A small helical binder faces an awkward chemical problem on the Group-Specific protein from Bacillota: it has to cover exposed hydrophobic side chains on helices and neighboring strands while accommodating the charged and polar groups among them. Nothing here was measured; every structure and every effect on binding is a prediction.

The target sequence: MKKRMEQIEEILSCEENSAGVRLKELVEALELEVTNQNLLKVTSILHMNPKFKKIYAYEDSRVITLYQLLQNKPLEVTE

The starting minibinder, 76 residues long: SYREKLEFLLDFVIAVADVRGSKEAAAPLRKAIELLKKPPSLKNDRKILSLVIAAAKSIEGNKEARDIVIEIASNQ

Predicted structure:
């Protein structure tokens, strides 16, 4: 059974999601009941790990939250 | 730290409002406002202020939220 962080990483690493995923859609993809408790768990993971970038945007005069997986550039890659 | 806790809680308010709706964000907003009232006051901090504004926009149409934002603004 995968940890929640690994599930989030897998979703955000998909090519179609490289520009970011709305938090609402991320919670739906995790198949979580939409409760404050589950949102707190998900947002805590996203907040505590610097590989996840949070983006605020406006849509129809509303603030929406998106998350995207930051690509860490290796210091040296010889391939 | 107190600043990181407040930032996270404001981020959470925005998240709840986005995903569940502004009514559901009222309780976490109230807790965030309680933290804003405690010393040391961060209400003059640019990042915190921008997060408060974003949270207020996320819950626009919620009377309790508007009253809280007005309260913060009047305590300058």
């Amino acid at each position: 059974m995968k940890k929640r962080m690994e599930q989030i990483e897998e979703i955000l690493s998909c090519e179609e999601n490289s520009a970011g995923v709305r938090l609402k859609e991320l919670v739906e993809a995790l198949e979580l009941e939409v409760t404050n408790q589950n949102l707190l768990k998900v947002t805590s993971i996203l907040h505590m790990n610097p590989k996840f970038k949070k983006i605020y945007a406006y849509e129809d005069s509303r603030v929406i939250t998106l998350y995207q997986l930051l690509q860490n550039k290796p210091l040296e890659v010889t391939e | 730290s107190y600043r990181e806790k407040l930032e996270f809680l404001l981020d959470f308010v925005i998240a709840v409002a986005d995903v569940r709706g502004s009514k559901e964000a009222a309780a976490p907003l109230r807790k965030a406002i309680e933290l804003l009232k405690k010393p040391p006051s961060l209400k003059n901090d640019r990042k915190i202020l921008s997060l408060v504004i974003a949270a207020a926009k996320s819950i626009e149409g919620n009377k309790e939220a508007r009253d809280i934002v007005i309260e913060i603004a009047s305590n300058q």

The binder's first helix made most of the initial contacts. Each set of mutations was made on the best design so far, which I'll call the working design.

The first design had valine in place of Phe12 and leucine in place of Asp18. Phe12 had rested on target Asn36, Leu39 and Leu40; Asp18 had paired with target Arg22, touched Ile64 and hydrogen-bonded to the Thr65 backbone. The predicted verdict was greatly reduced binding. No reliable pose emerged, so lost ring packing and a lost salt bridge were only plausible explanations.

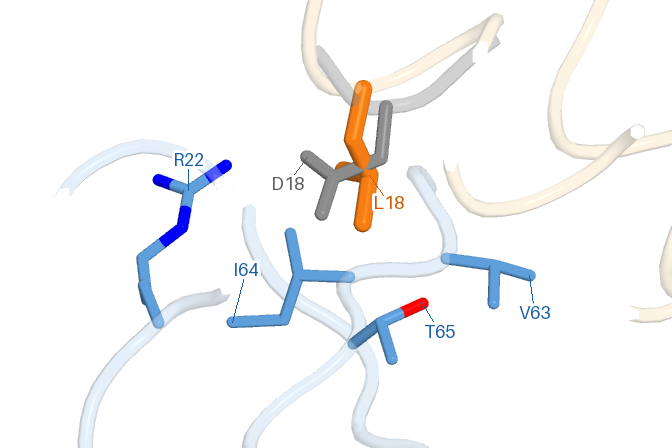
Leucine in place of Asp18, overlaid on the earlier pose near target Arg22, Ile64 and Thr65, with the old side chain gray, the new one orange and target residues blue. These views use one predicted model apiece and draw its polar contacts as dashes; the discussion ignores those that don't recur across predictions.

Next came alanine in place of Arg20 and leucine in place of Ala54. Arg20 had lain against target Val34, Thr35 and Leu39, hydrogen-bonding to Asn36 and the Val34 backbone; Ala54, on the third helix, had grazed target Val63. My read of the prediction: probably no real difference in affinity. Ala20 hardly reached the target, while Leu54 met target Tyr56 and Val63. A loss and a gain may have cancelled, and neither mutation was kept.

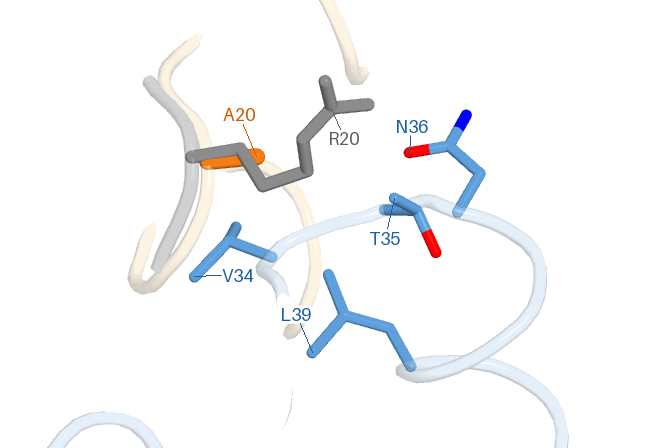
Alanine in place of Arg20, beside target Val34, Thr35, Asn36 and Leu39.

Glycine in place of Ala15 was paired with proline in place of Glu60. Ala15 had brushed target Leu23, Thr43 and Thr65, and Glu60, in a loop, had no lasting partner. Relative to the working design, the pair was predicted to favor complex formation, and both were carried forward. Pro60 settled against target Arg62, and binder Asp11 gained a hydrogen bond to target His47, though hydrogen bonds to the target backbone at Val34 and Thr65 disappeared. Proline may have steadied the loop, but its contribution could not be separated from glycine's.

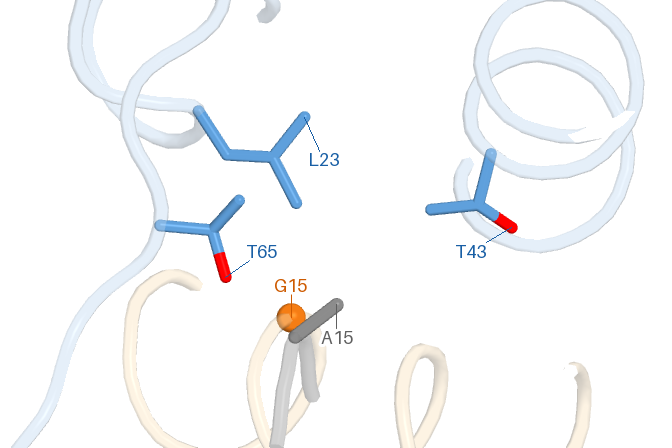
Glycine in place of Ala15, near target Leu23, Thr43 and Thr65.

Leucine in place of Phe12 removed the ring that lay on target Asn36, Leu39 and Leu40. Versus the working design, this was predicted to bind worse. The leucine touched target Thr43 instead, suggesting that in this setting it left the ring's patch poorly covered.

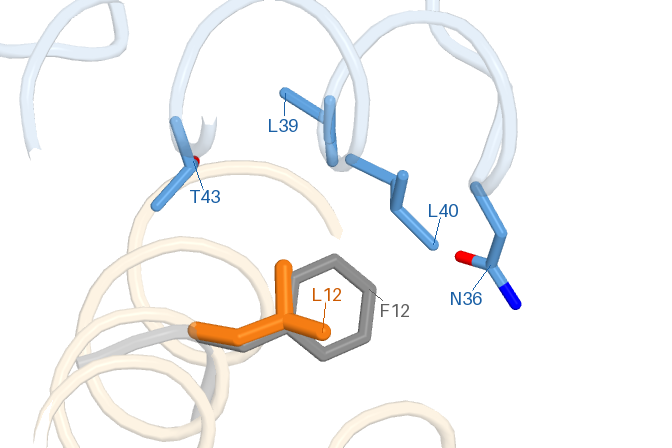
Leucine in place of Phe12, with target Asn36, Leu39, Leu40 and Thr43.

Asparagine in place of Arg20 shortened a side chain that touched target Val34 and Leu39 and hydrogen-bonded to Asn36. Compared with the working design, its computed binding was judged far worse. Asn20 kept the hydrogen bond but lost Leu39, and binder Phe12 came off target Asn36. Thinner packing may have mattered with these particular neighbors, though it hardly explained so large a drop.

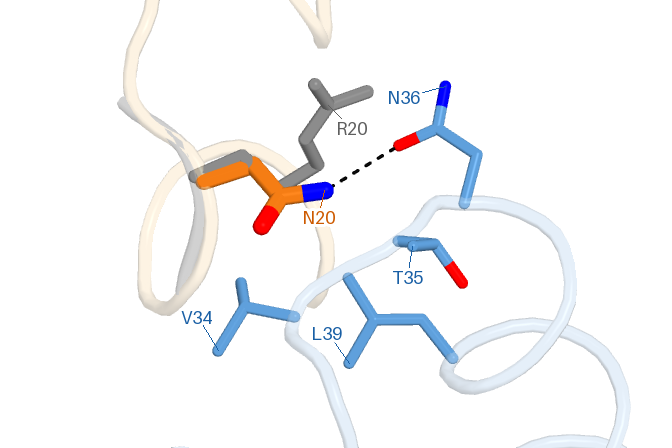
Asparagine in place of Arg20, near target Val34, Thr35, Asn36 and Leu39.

Serine in place of Phe8 came with isoleucine in place of Asp18. Phe8 had spanned target Leu40, Thr43, Ser44 and His47; Asp18 had formed salt bridges with target Arg22 and Arg62, touched Ile64 and hydrogen-bonded to the Lys24 backbone. Here's what the pair did: it sharply lowered predicted affinity. The complex could not be modelled with confidence. Giving up nonpolar packing, charge pairing or both could have been responsible.

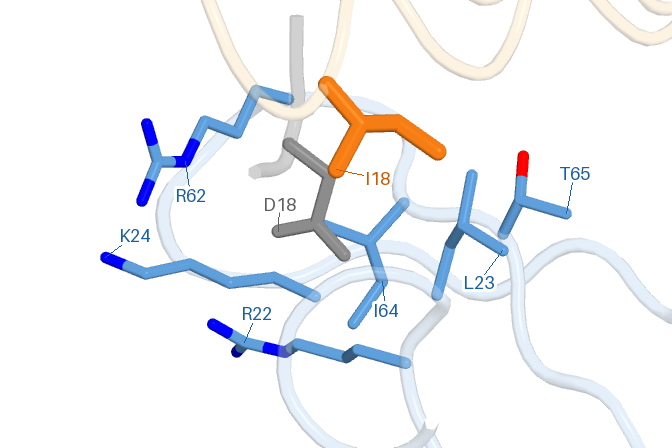
Isoleucine in place of Asp18, with target Arg22, Lys24, Arg62 and Ile64.

The next design combined phenylalanine in place of Glu4, leucine in place of Phe12 and alanine in place of Val19. On the target, Glu4 had skimmed His47, Phe12 had covered Asn36, Leu39 and Leu40, and Val19 had met Leu23, Lys24, Val34 and Leu39. The computed verdict was improved binding, and this became the working design. Phe4 lay against target His47 and Met48, Leu12 against Leu40 and Thr43, and Ala19 against Lys24 and Leu39. Since Leu12 alone had been unfavorable, I suspect the new aromatic packing helped, although Phe4 was not isolated from Ala19.

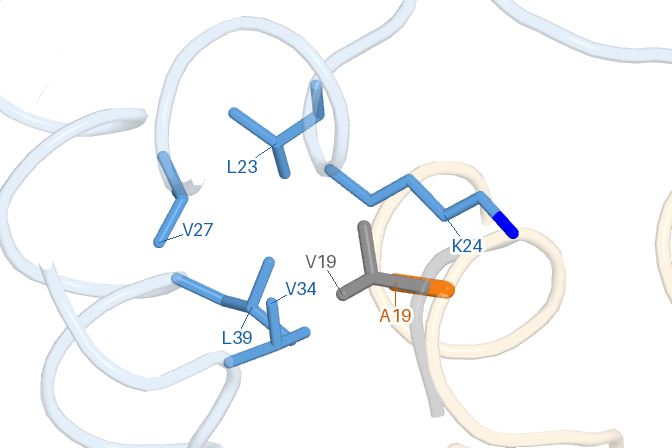
Alanine in place of Val19, among target Leu23, Lys24, Val27, Val34 and Leu39.

Then came tyrosine in place of Phe4, threonine in place of Phe8 and glutamate in place of Ala19. Between them, the two rings had covered target Leu40, Thr43, Ser44, His47 and Met48, while Ala19 had sat against target Lys24 and Leu39. My read of the prediction: probably a large loss in affinity. There was no dependable pose to inspect, but all three mutations added polarity at packed positions, where shedding water was likely costly.

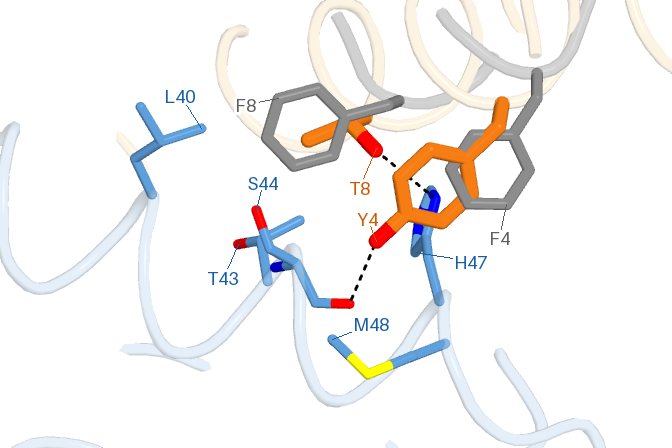
Threonine in place of Phe8 and tyrosine in place of Phe4, with target Leu40, Thr43, Ser44, His47 and Met48.

Asparagine in place of Phe4 was tried with tyrosine in place of Arg20. Phe4 had rested on target His47 and Met48; Arg20 had run along target Val34, Thr35, Asn36 and Leu39, with hydrogen bonds to Val34 and Asn36. Relative to the working design, the pair seemed to strongly disfavor the modelled complex. Asn4 made only a backbone hydrogen bond to target His47, whereas Tyr20 kept much of the packing and bonded to the target backbone at Val34 and Thr35. The missing ring at position 4 and lost bonds to target Asn36 were both suspects.

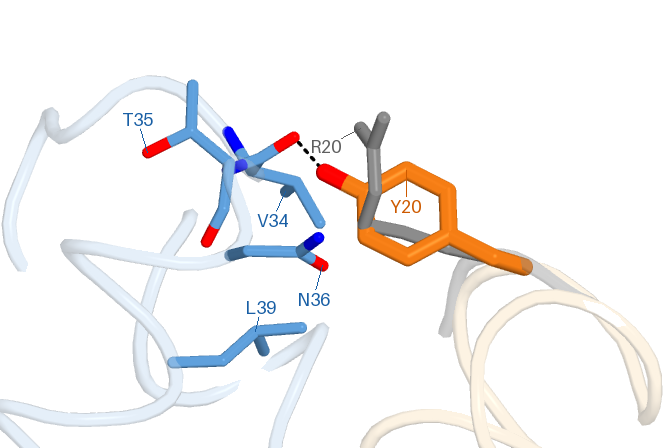
Tyrosine in place of Arg20, beside target Val34, Thr35, Asn36 and Leu39.

Asparagine in place of Arg20 then returned, replacing the same contacts along target Val34, Thr35, Asn36 and Leu39, now in a binder carrying Phe4, Leu12 and Ala19. Versus the working design, it was predicted to bind about equally well, and was not kept. Asn20 lost the packing but held the hydrogen bonds to both target Asn36 and the Val34 backbone. The latter had been missing in the earlier asparagine design, which may partly explain the different outcomes.

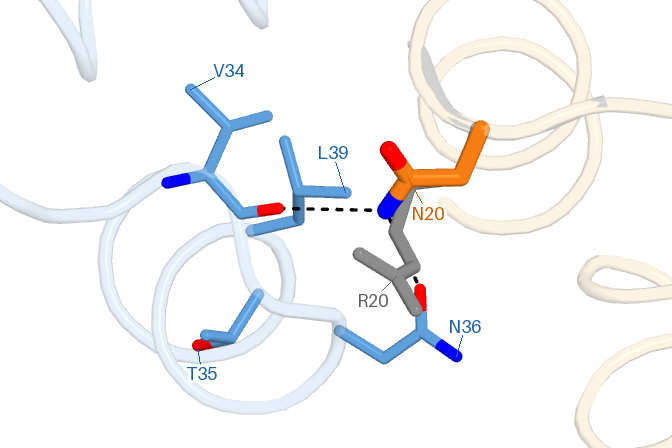
Asparagine in place of Arg20, with target Val34, Thr35, Asn36 and Leu39.

Methionine in place of Leu51 altered a third-helix residue that leaned on target Tyr56. Set against the working design, its computed binding was judged roughly equivalent, and leucine stayed. Met51 only grazed target Lys54 and Tyr56, while binder Ala54 came against Tyr56, perhaps making up the difference.

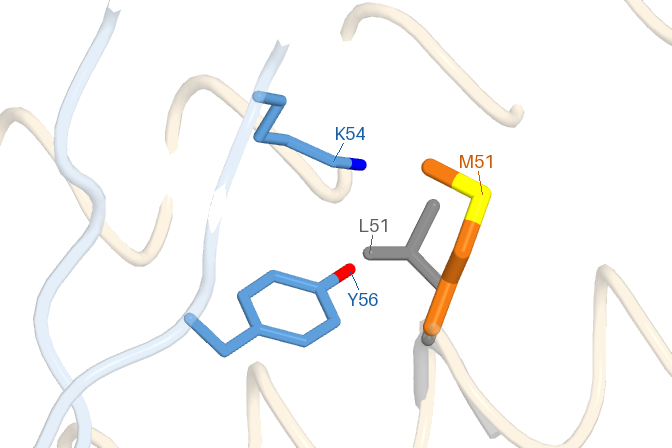
Methionine in place of Leu51, near target Lys54 and Tyr56.

Another design had leucine in place of Phe8, threonine in place of Ala19 and arginine in place of Pro60. Phe8 had covered target Leu40, Thr43, Ser44 and His47, Ala19 had met target Lys24 and Leu39, and Pro60 had touched target Arg62. Here's what these did to the binder: they lowered its expected affinity. Leu8 and Thr19 kept their predecessors' partners, but Arg60 found no lasting contact. Losing the proline or putting a positive charge near target Arg62 may have hurt, though none of the mutations was isolated.

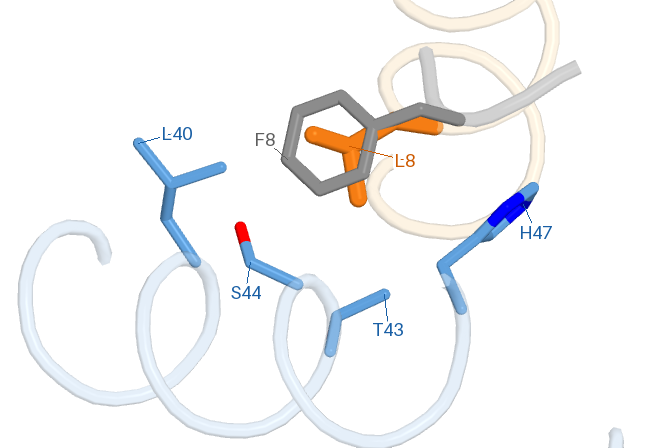
Leucine in place of Phe8, among target Leu40, Thr43, Ser44 and His47.

Aspartate in place of Ala17 accompanied isoleucine in place of Arg20. The Ala17 backbone had hydrogen-bonded to target Arg62, and Arg20 had supplied packing and hydrogen bonds around target Val34 and Asn36. The predicted verdict was much weaker binding. Asp17 gained a salt bridge to target Arg62, but Ile20 offered only packing, on target Thr35, Asn36 and Leu39, and binder Lys57 lost its backbone pairing with target Val63. The new charge pair apparently could not repay the lost hydrogen bonds.

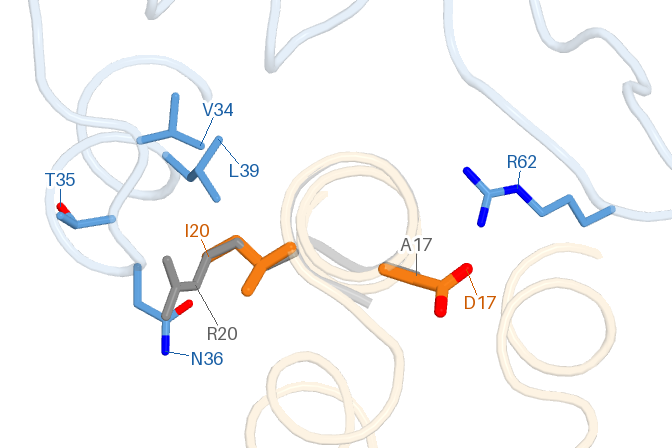
Isoleucine in place of Arg20 and aspartate in place of Ala17, with target Val34, Thr35, Asn36, Leu39 and Arg62.

Alanine in place of Val16 shortened a side chain resting on target Leu39. My read of the prediction: probably a loss in affinity. Ala16 scarcely reached Leu39, and binder Ala17 lost its hydrogen bond to target Arg62. Although binder Leu12 moved onto Leu39, the valine's extra bulk seemed to matter.

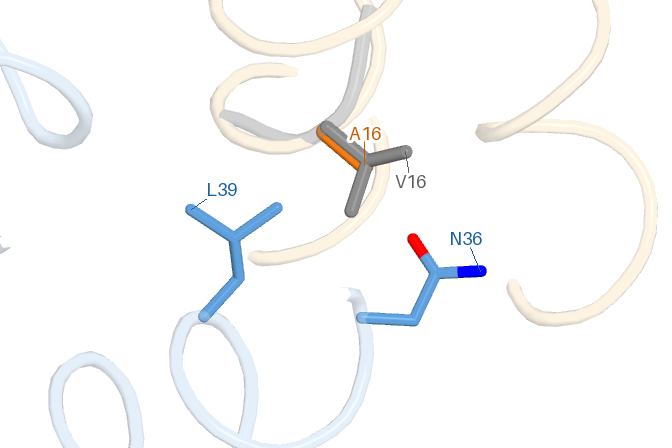
Alanine in place of Val16, near target Asn36 and Leu39.

Valine in place of Phe8 put a small branched side chain where the ring had met target Leu40, Thr43, Ser44 and His47. Relative to the working design, it was predicted to favor complex formation, and it was carried forward. Val8 kept all those partners except Leu40. Binder Glu7 now touched and hydrogen-bonded to target His47, and binder Leu12 reached target Leu39, while binder Asp11 and Ile14 left target Tyr56. A compact, still nonpolar residue may have let the helix seat more comfortably.

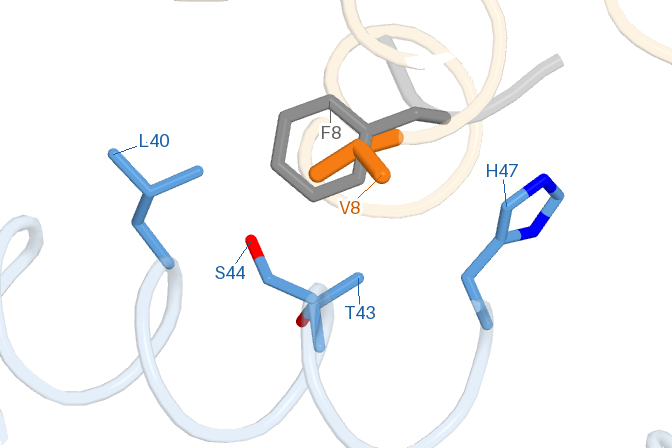
Valine in place of Phe8, with target Leu40, Thr43, Ser44 and His47.

Histidine in place of Val8 was combined with tyrosine in place of Asp11 and isoleucine in place of Ala54. Val8 had touched target Thr43, Ser44 and His47, Asp11 had formed a salt bridge with target Lys54, and binder Ala54 had rested on target Tyr56. Versus the working design, this was predicted to bind far worse. His8 missed His47, Tyr11 spread over target Thr43, His47 and Lys54 without the salt bridge, and Ile54 stayed on Tyr56. Binder Arg20 also came off target Val34, so the added bulk may have shifted the helix as well as costing a charge pair.

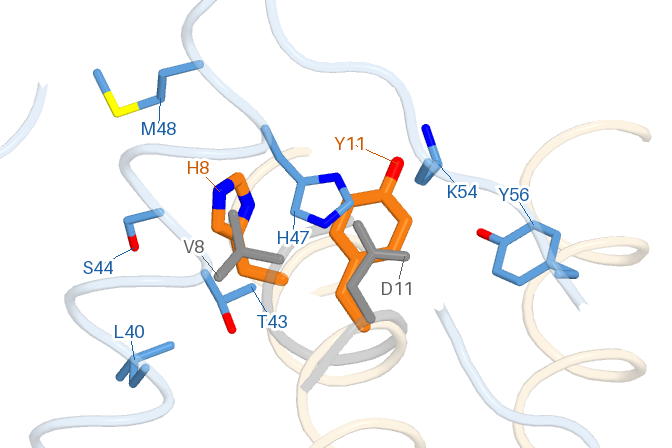
Tyrosine in place of Asp11 and histidine in place of Val8, near target Thr43, Ser44, His47, Lys54 and Tyr56.

The best design overall therefore carried Phe4, Val8, Leu12, Gly15, Ala19 and Pro60. It was predicted to bind far better than the starting design, with a confidently modelled interface.

Its sequence: SYRFKLEVLLDLVIGVADARGSKEAAAPLRKAIELLKKPPSLKNDRKILSLVIAAAKSIPGNKEARDIVIEIASNQ

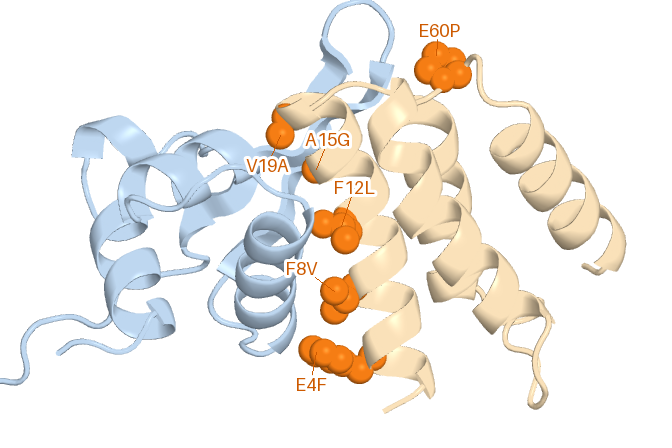
The whole final complex, with the target pale blue, the binder pale orange and side chains that differ from the start as orange spheres.

For this target, the predictions favored a first helix with a largely nonpolar stripe: an aromatic ring at position 4 on target His47 and Met48, compact valine at 8 against target Thr43, Ser44 and His47, and leucine at 12 with valine at 16 over target Leu39 and Leu40. Small residues at 15 and 19 and a loop proline beside target Arg62 belonged to favored combinations, though, like Phe4, they were never tested alone. Leu12 was favored only in company.

Around that stripe, the predictions favored polar partners: aspartates at 11 and 18 for target Lys54 and Arg22, and a side chain at 20 able to hydrogen-bond to both target Asn36 and the Val34 backbone, with arginine more dependable than asparagine. They argued against trimming Val16 and, on the evidence of combined mutations only, against polar residues at 4, 8 and 19 or uncharged replacements for either aspartate.